Q: The target is a Bacillaceae acetyltransferase (GNAT) domain-containing protein.

Target sequence: MIVHLDHTDPGTAAKLLKVQIPAYRMEAELIKFDGIPPLHDTVRTIQGSRESFLGHLENERLLGALAYEQTNDHYVLSRLFVGPAYFRQGVASSLLQFFLNHVVRESKPVTVTTGTANLPAISFYEKWGFTKIKEITVEQGISLTMLQTIH

Starting minibinder: ESEREKMAESFVRQAKELLEIFKEGGRTPETYNLYNKLKKRAVYFFMYYPSSADLFELAEEFADILKEIRKLA

A model of the two together, with the target as the first chain:
């Protein structure tokens, strides 16, 4: 079941971190760099975030979350993470589907940015109707891609 | 005032400072190490905190400054 989370509640922020930290620790190990920002969030940084959070709950357990920001003109998908024990169970798809179909107001664009080399993430977003709109090369082999959809 | 915008602006400012160091002293083991550390921190910041158009523009500015440093190295 996909629900809006009150991330300003410390118990809810703690639940979010319990999923976020393991998810990004696995990625940090794969890239051999532990300085990635999601590993350094705290309960207070989550509580103070201006993002809105959706959670995938099963039997009171948080399996994954999606965070977004809304501006006057569009939405920014700012986080999407799934607990490692729940990978490949459609959790990320369920969160994104709910966001696009029930949260995003008609005809508002949604953007997301990821590393250009993160082919699985790009394929996932393209499956959901996102198209690449911008790319920045920071250095040879290191690029960022912005994707957008209008739903 | 977003904390993410402040961080992105800080990366651009650090890149500008490093560019001046390269203009004065060129590539040394020390300046090259500073360049690599700054690059890695900033790239992963921009990768893991998906951003507004404003933050993407700061990432573009950062990348342009790194390109200028590479011309001097």
């Amino acid at each position: 079941m996909i629900v809006h989370l009150d991330h300003t509640d410390p118990g809810t922020a703690a639940k979010l971190l319990k999923v976020q930290i393991p998810a990004y620790r696995m990625e940090a190990e794969l890239i051999k760099f532990d300085g990635i920002p999601p590993l350094h969030d705290t309960v207070r940084t989550i509580q103070g975030s201006r993002e809105s959070f959706l959670g995938h709950l099963e039997n009171e357990r948080l399996l994954g979350a999606l965070a977004y920001e809304q501006t006057n003109d569009h939405y920014v998908l700012s986080r999407l993470f799934v607990g490692p024990a729940y990978f490949r169970q459609g959790v990320a798809s369920s969160l994104l589907q709910f966001f696009l179909n029930h949260v995003v107001r008609e005809s508002k664009p949604v953007t997301v940015t990821t590393g250009t080399a993160n082919l699985p993430a790009i394929s996932f977003y393209e499956k959901w109707g996102f198209t690449k709109i911008k790319e920045i090369t920071v250095e040879q082999g290191i690029s960022l891609t912005m994707l957008q959809t209008i739903h | 005032e977003s904390e993410r915008e402040k961080m992105a602006e800080s990366f651009v400012r650090q890149a500008k400072e490093l560019l001046e160091i390269f203009k004065e002293g060129g590539r040394t083991p020390e300046t090259y190490n500073l360049y690599n550390k700054l690059k890695k921190r900033a790239v992963y910041f921009f990768m893991y905190y998906p951003s507004s158009a404003d933050l993407f523009e700061l990432a573009e500015e950062f990348a342009d400054i790194l390109k200028e440093i590479r011309k001097l190295a």

A: All structures and binding effects here are computed predictions, not laboratory measurements.

Q: The first binder mutant has R to V at position 4 and F to M at position 56. R4 salt-bridges target E51 near the like-charged R79; F56 rests against target T113, K134, I136 and M146. Does the pair weaken or strengthen association?

A: It is predicted to weaken it, so the start remains the baseline. No reliable pose emerges, and neither edit can be blamed alone.

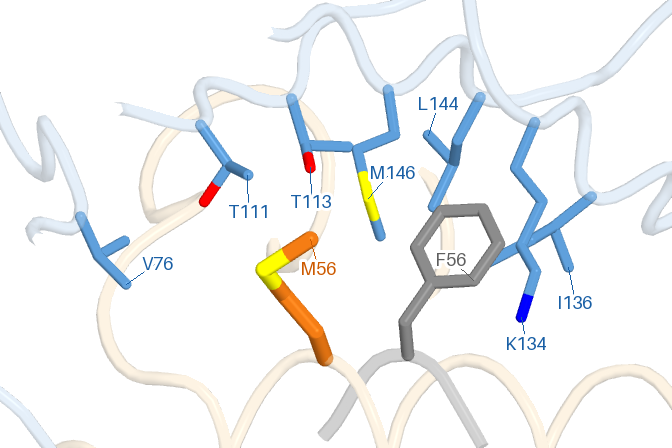
F to M at position 56, with the old side chain gray, the new orange, and target residues including I136 and M146 blue. Throughout, dashed lines are the polar contacts of just the one model drawn; some don't hold up in repeat predictions, and the text doesn't count them.

Q: Would P to S at position 50, where the loop proline touches target S78 and T113, tighten or loosen the grip?

A: Tighten it, in the prediction, and this becomes the baseline. The S50 backbone hydrogen-bonds to target T113, while binder S51 gains hydrogen bonds to target T111 and T113 and contact with V112. Removing proline probably frees the loop to pair with this strand.

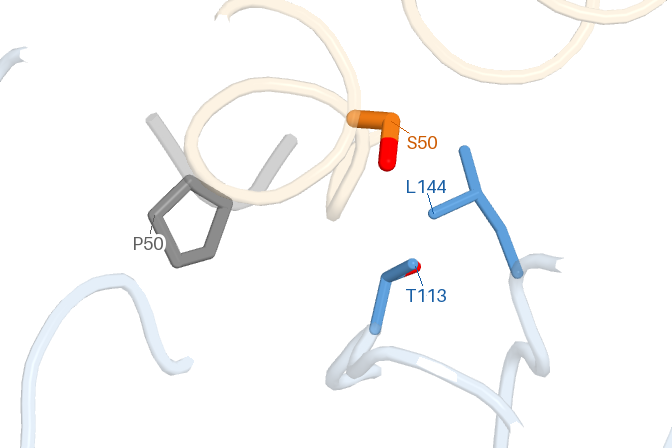
P to S at position 50 near target T113 and L144, with the old binder overlaid on the new pose.

Q: In helix 3, A53 only grazes target M146. Would A to Y at position 53 raise or lower binding?

A: Raise it greatly, by prediction, so the edit stays. Y53 lies against target H74, T111 and M146 and hydrogen-bonds to Q148, apparently filling space alanine cannot reach.

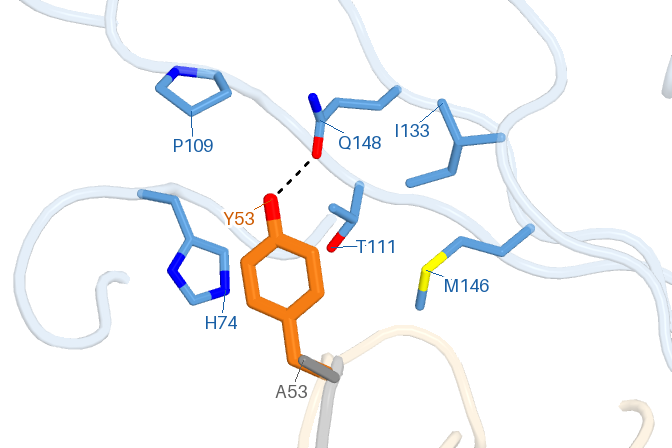
A to Y at position 53, with target H74, T111, M146 and Q148.

Q: Take V to A at position 43 with S to L at position 51. V43 touches target V138 and I142; S51 hydrogen-bonds to target L77, T111 and T113. Which way does affinity shift?

A: Predicted affinity drops sharply, and the baseline stands. A43 keeps only target I142, while L51 bonds only to target T113. A smaller nonpolar group and a missing hydroxyl could both contribute.

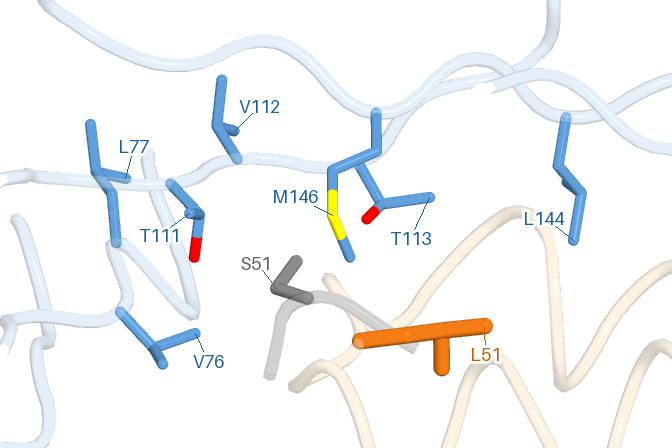
S to L at position 51, with target L77, T111 and T113.

Q: With R to K at position 4, in helix 1 beside target E51 and R79, is binding stronger or weaker?

A: Neither; it is modelled as about equal, and R4 stays. Lysine salt-bridges target E51 and E69, suggesting either positive side chain serves.

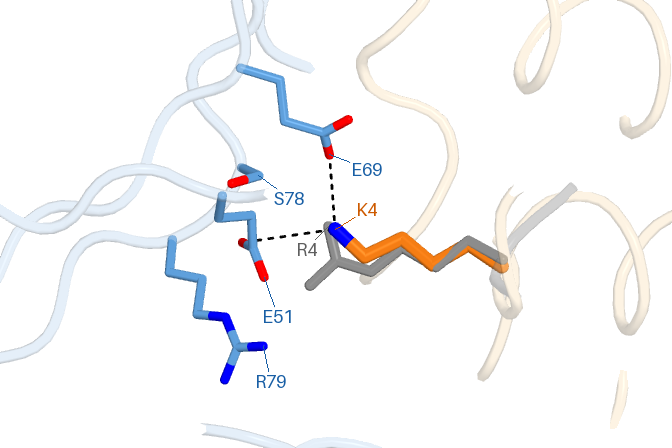
R to K at position 4, with target E51, E69 and R79.

Q: In helix 2, F45 just brushes target P37. Does F to I at position 45 weaken or strengthen association?

A: It is predicted to weaken it greatly, so F45 stays. The mutant has no dependable pose, and the light original contact does not explain the loss.

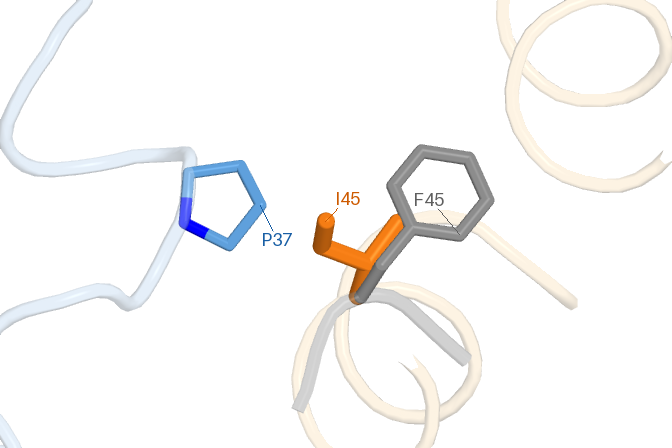
F to I at position 45, with target P37.

Q: E60 touches target I136, and R70 salt-bridges target E139. Would E to Y at position 60 with R to N at position 70 tighten or loosen the grip?

A: Loosen it considerably, as modelled; neither is kept. Y60 still meets target I136, but N70 has no steady partner. The lost charge pair may matter, though the edits are not separated.

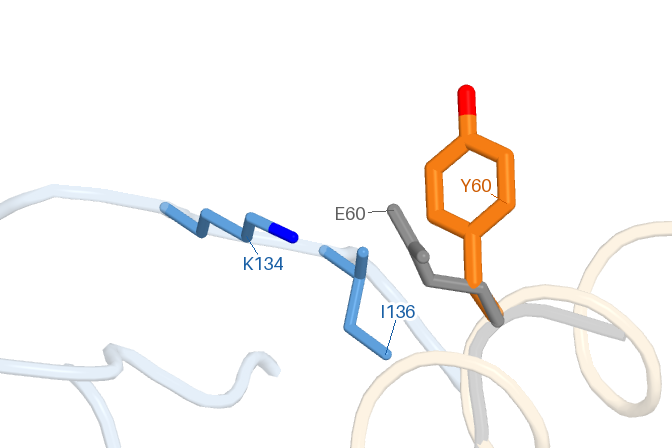
E to Y at position 60, with target K134 and I136.

Q: S2 skims target R50, and A63 sits against target V138. Would S to T at position 2 with A to G at position 63 raise or lower binding?

A: Raise it, the prediction says, and both join the baseline. T2 still skims target R50, and G63 grazes target T137 and V138. Elsewhere, binder E60 salt-bridges target K134, and binder V43 and R70 reach target E139 and Q140, respectively. The helices may settle differently, but neither edit earns sole credit.

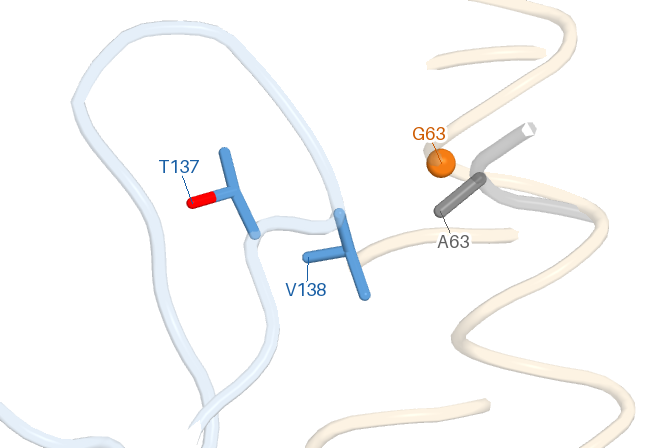
A to G at position 63, with target T137 and V138.

Q: In helix 2, V43 now touches target V138, E139 and I142. Which way does V to R at position 43 shift affinity?

A: Steeply downward in the prediction, so V43 stays. R43 keeps target I142 and salt-bridges E139 but loses V138, while binder R70 loses its own bridge to target E139. Arginine seems to sacrifice nonpolar fit merely to take over an existing charge pair.

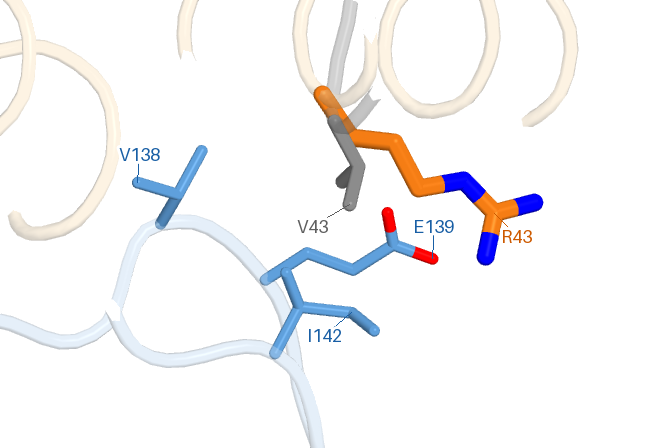
V to R at position 43, with target V138, E139 and I142.

Q: Consider V to M at position 43, on that same patch, with F to L at position 56, whose ring meets target T113, K134, I136, L144 and M146. Stronger or weaker binding?

A: Much weaker, as computed, and the baseline holds. Without a trustworthy pose, contacts cannot show which edit is responsible.

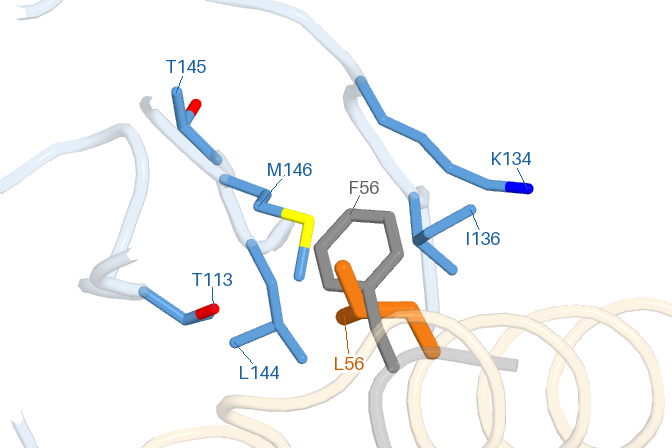
F to L at position 56, with target T113, I136 and M146.

Q: Y48, ending helix 2, nestles among target Y24, I36, P37 and P38 and hydrogen-bonds to E27. Does Y to I at position 48 weaken or strengthen association?

A: It is expected to weaken it, so Y48 stays. Isoleucine retains target I36, P37 and P38 but loses Y24 and E27, probably for lack of reach and a hydroxyl.

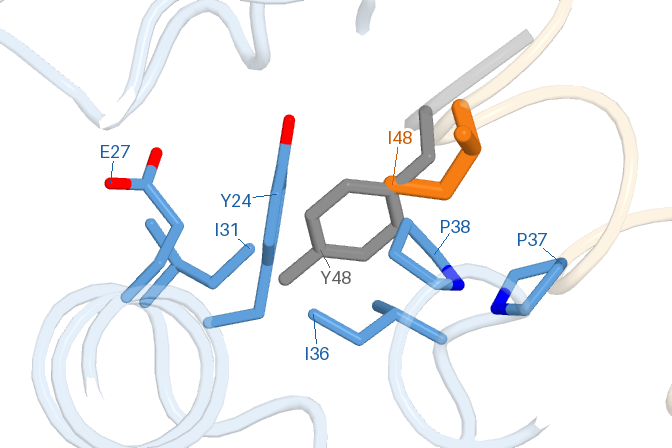
Y to I at position 48, with target Y24, E27, I36 and P37.

Q: In helix 2, K40 leans on target F33. Would K to W at position 40 tighten or loosen the grip?

A: Neither, by prediction, and K40 stays. Tryptophan touches target I142 instead, plausibly an even trade.

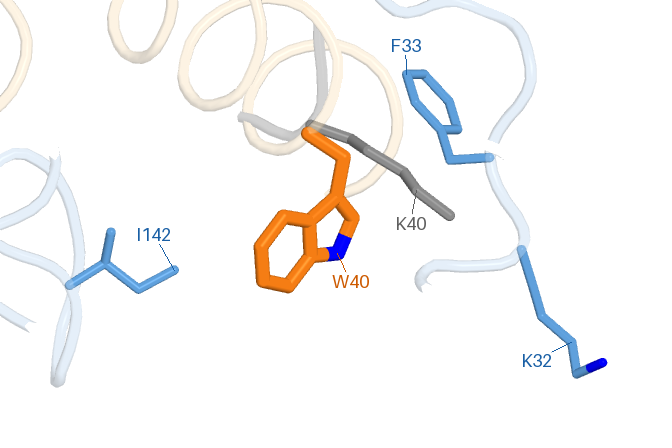
K to W at position 40, with target F33 and I142.

Q: Y53 contacts target H74, T111, M146 and Q148. Would Y to L at position 53 raise or lower binding?

A: Lower it greatly, as modelled, so Y53 stays. Leucine keeps only target M146, and binder S50 no longer presses against target T113. Nonpolar character alone seems a poor substitute for tyrosine's ring and hydroxyl.

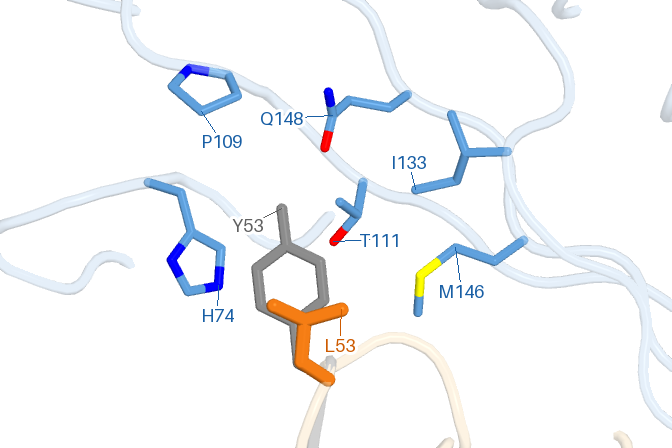
Y to L at position 53, with target H74, M146 and Q148.

Q: In helix 3, A59 lightly touches target I136, V138 and L144. Which way does A to L at position 59 shift affinity?

A: Far downward, by prediction; A59 stays. No reliable pose emerges, so crowding by leucine is only a possible explanation.

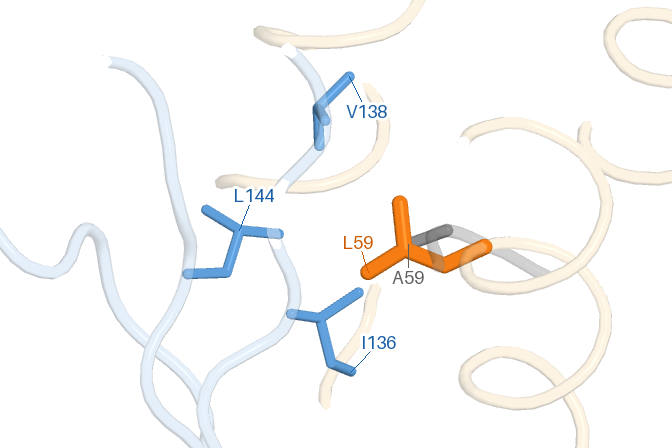
A to L at position 59, with target I136, V138 and L144.

Q: Y48 spans target Y24, E27, I36, P37 and P38. With Y to M at position 48, is binding stronger or weaker?

A: Much weaker in the prediction, leaving the baseline unchanged. Methionine keeps only target Y24. Like isoleucine, it covers just part of the site, suggesting the whole calls for a broad ring with a polar tip.

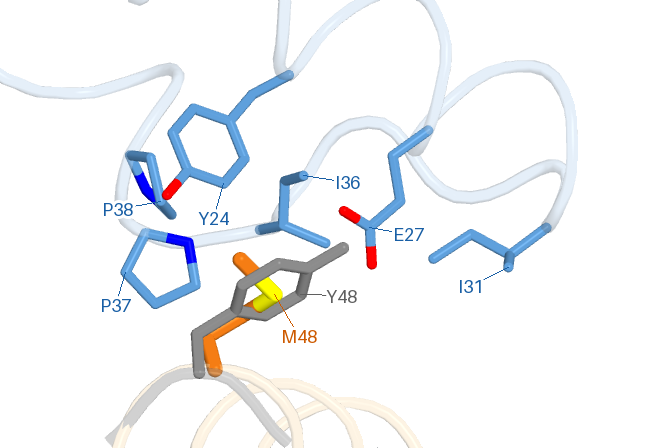
Y to M at position 48, with target Y24, E27 and P38.

Q: F56 touches target T113, K134, I136, L144 and M146. Does F to L at position 56 alone weaken or strengthen association?

A: It is predicted to weaken it greatly, so F56 stays. Leucine loses target T113 while keeping the rest, and binder S51 loses its hydrogen bonds to target L77 and T111. The ring may help hold the neighbouring binder loop in place.

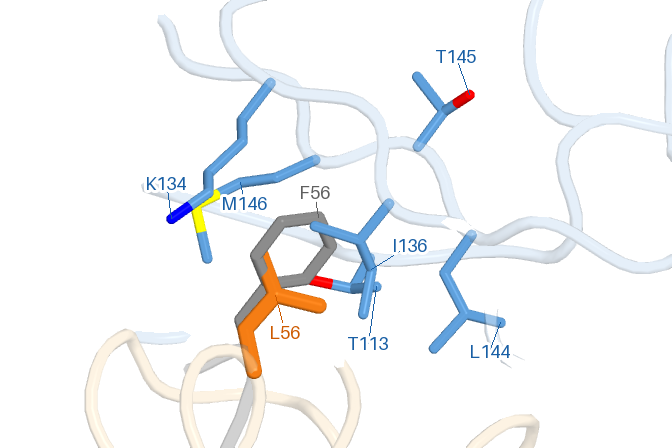
F to L at position 56, with target T113, K134, L144 and M146.

Q: Which design is best overall?

A: The one combining S to T at position 2, P to S at position 50, A to Y at position 53 and A to G at position 63. Its predicted binding is far better than the start's, with a confidently modelled interface.

Final sequence: ETEREKMAESFVRQAKELLEIFKEGGRTPETYNLYNKLKKRAVYFFMYYSSSYDLFELAEEFGDILKEIRKLA

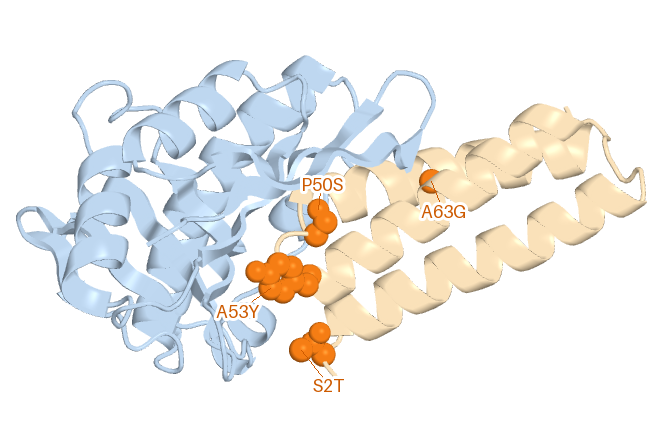
The whole final complex, with the target pale blue, the binder pale orange and side chains that differ from the start as orange spheres.

Q: What does this target want from a binder?

A: The predictions favor aromatic anchors: tyrosine at binder position 48 reaching target Y24, E27 and P37, tyrosine at 53 reaching target H74 and Q148, and phenylalanine at 56 against the target's strands. Between them, they favor serines at binder positions 50 and 51, hydrogen-bonding along target T111 to T113. Compact, nonpolar V43 suits target V138 and I142, and binder F45 and A59 are worth keeping, though the reasons are less clear.

At the edges, arginine or lysine serves at binder position 4, and lysine or tryptophan at 40. The support for binder T2, S51, E60, G63 and R70 comes from paired edits, so their individual worth is uncertain.

The predictions disfavor proline at binder position 50, arginine at 43, leucine at 59, and replacing the rings at 45, 48, 53 or 56 with aliphatic side chains.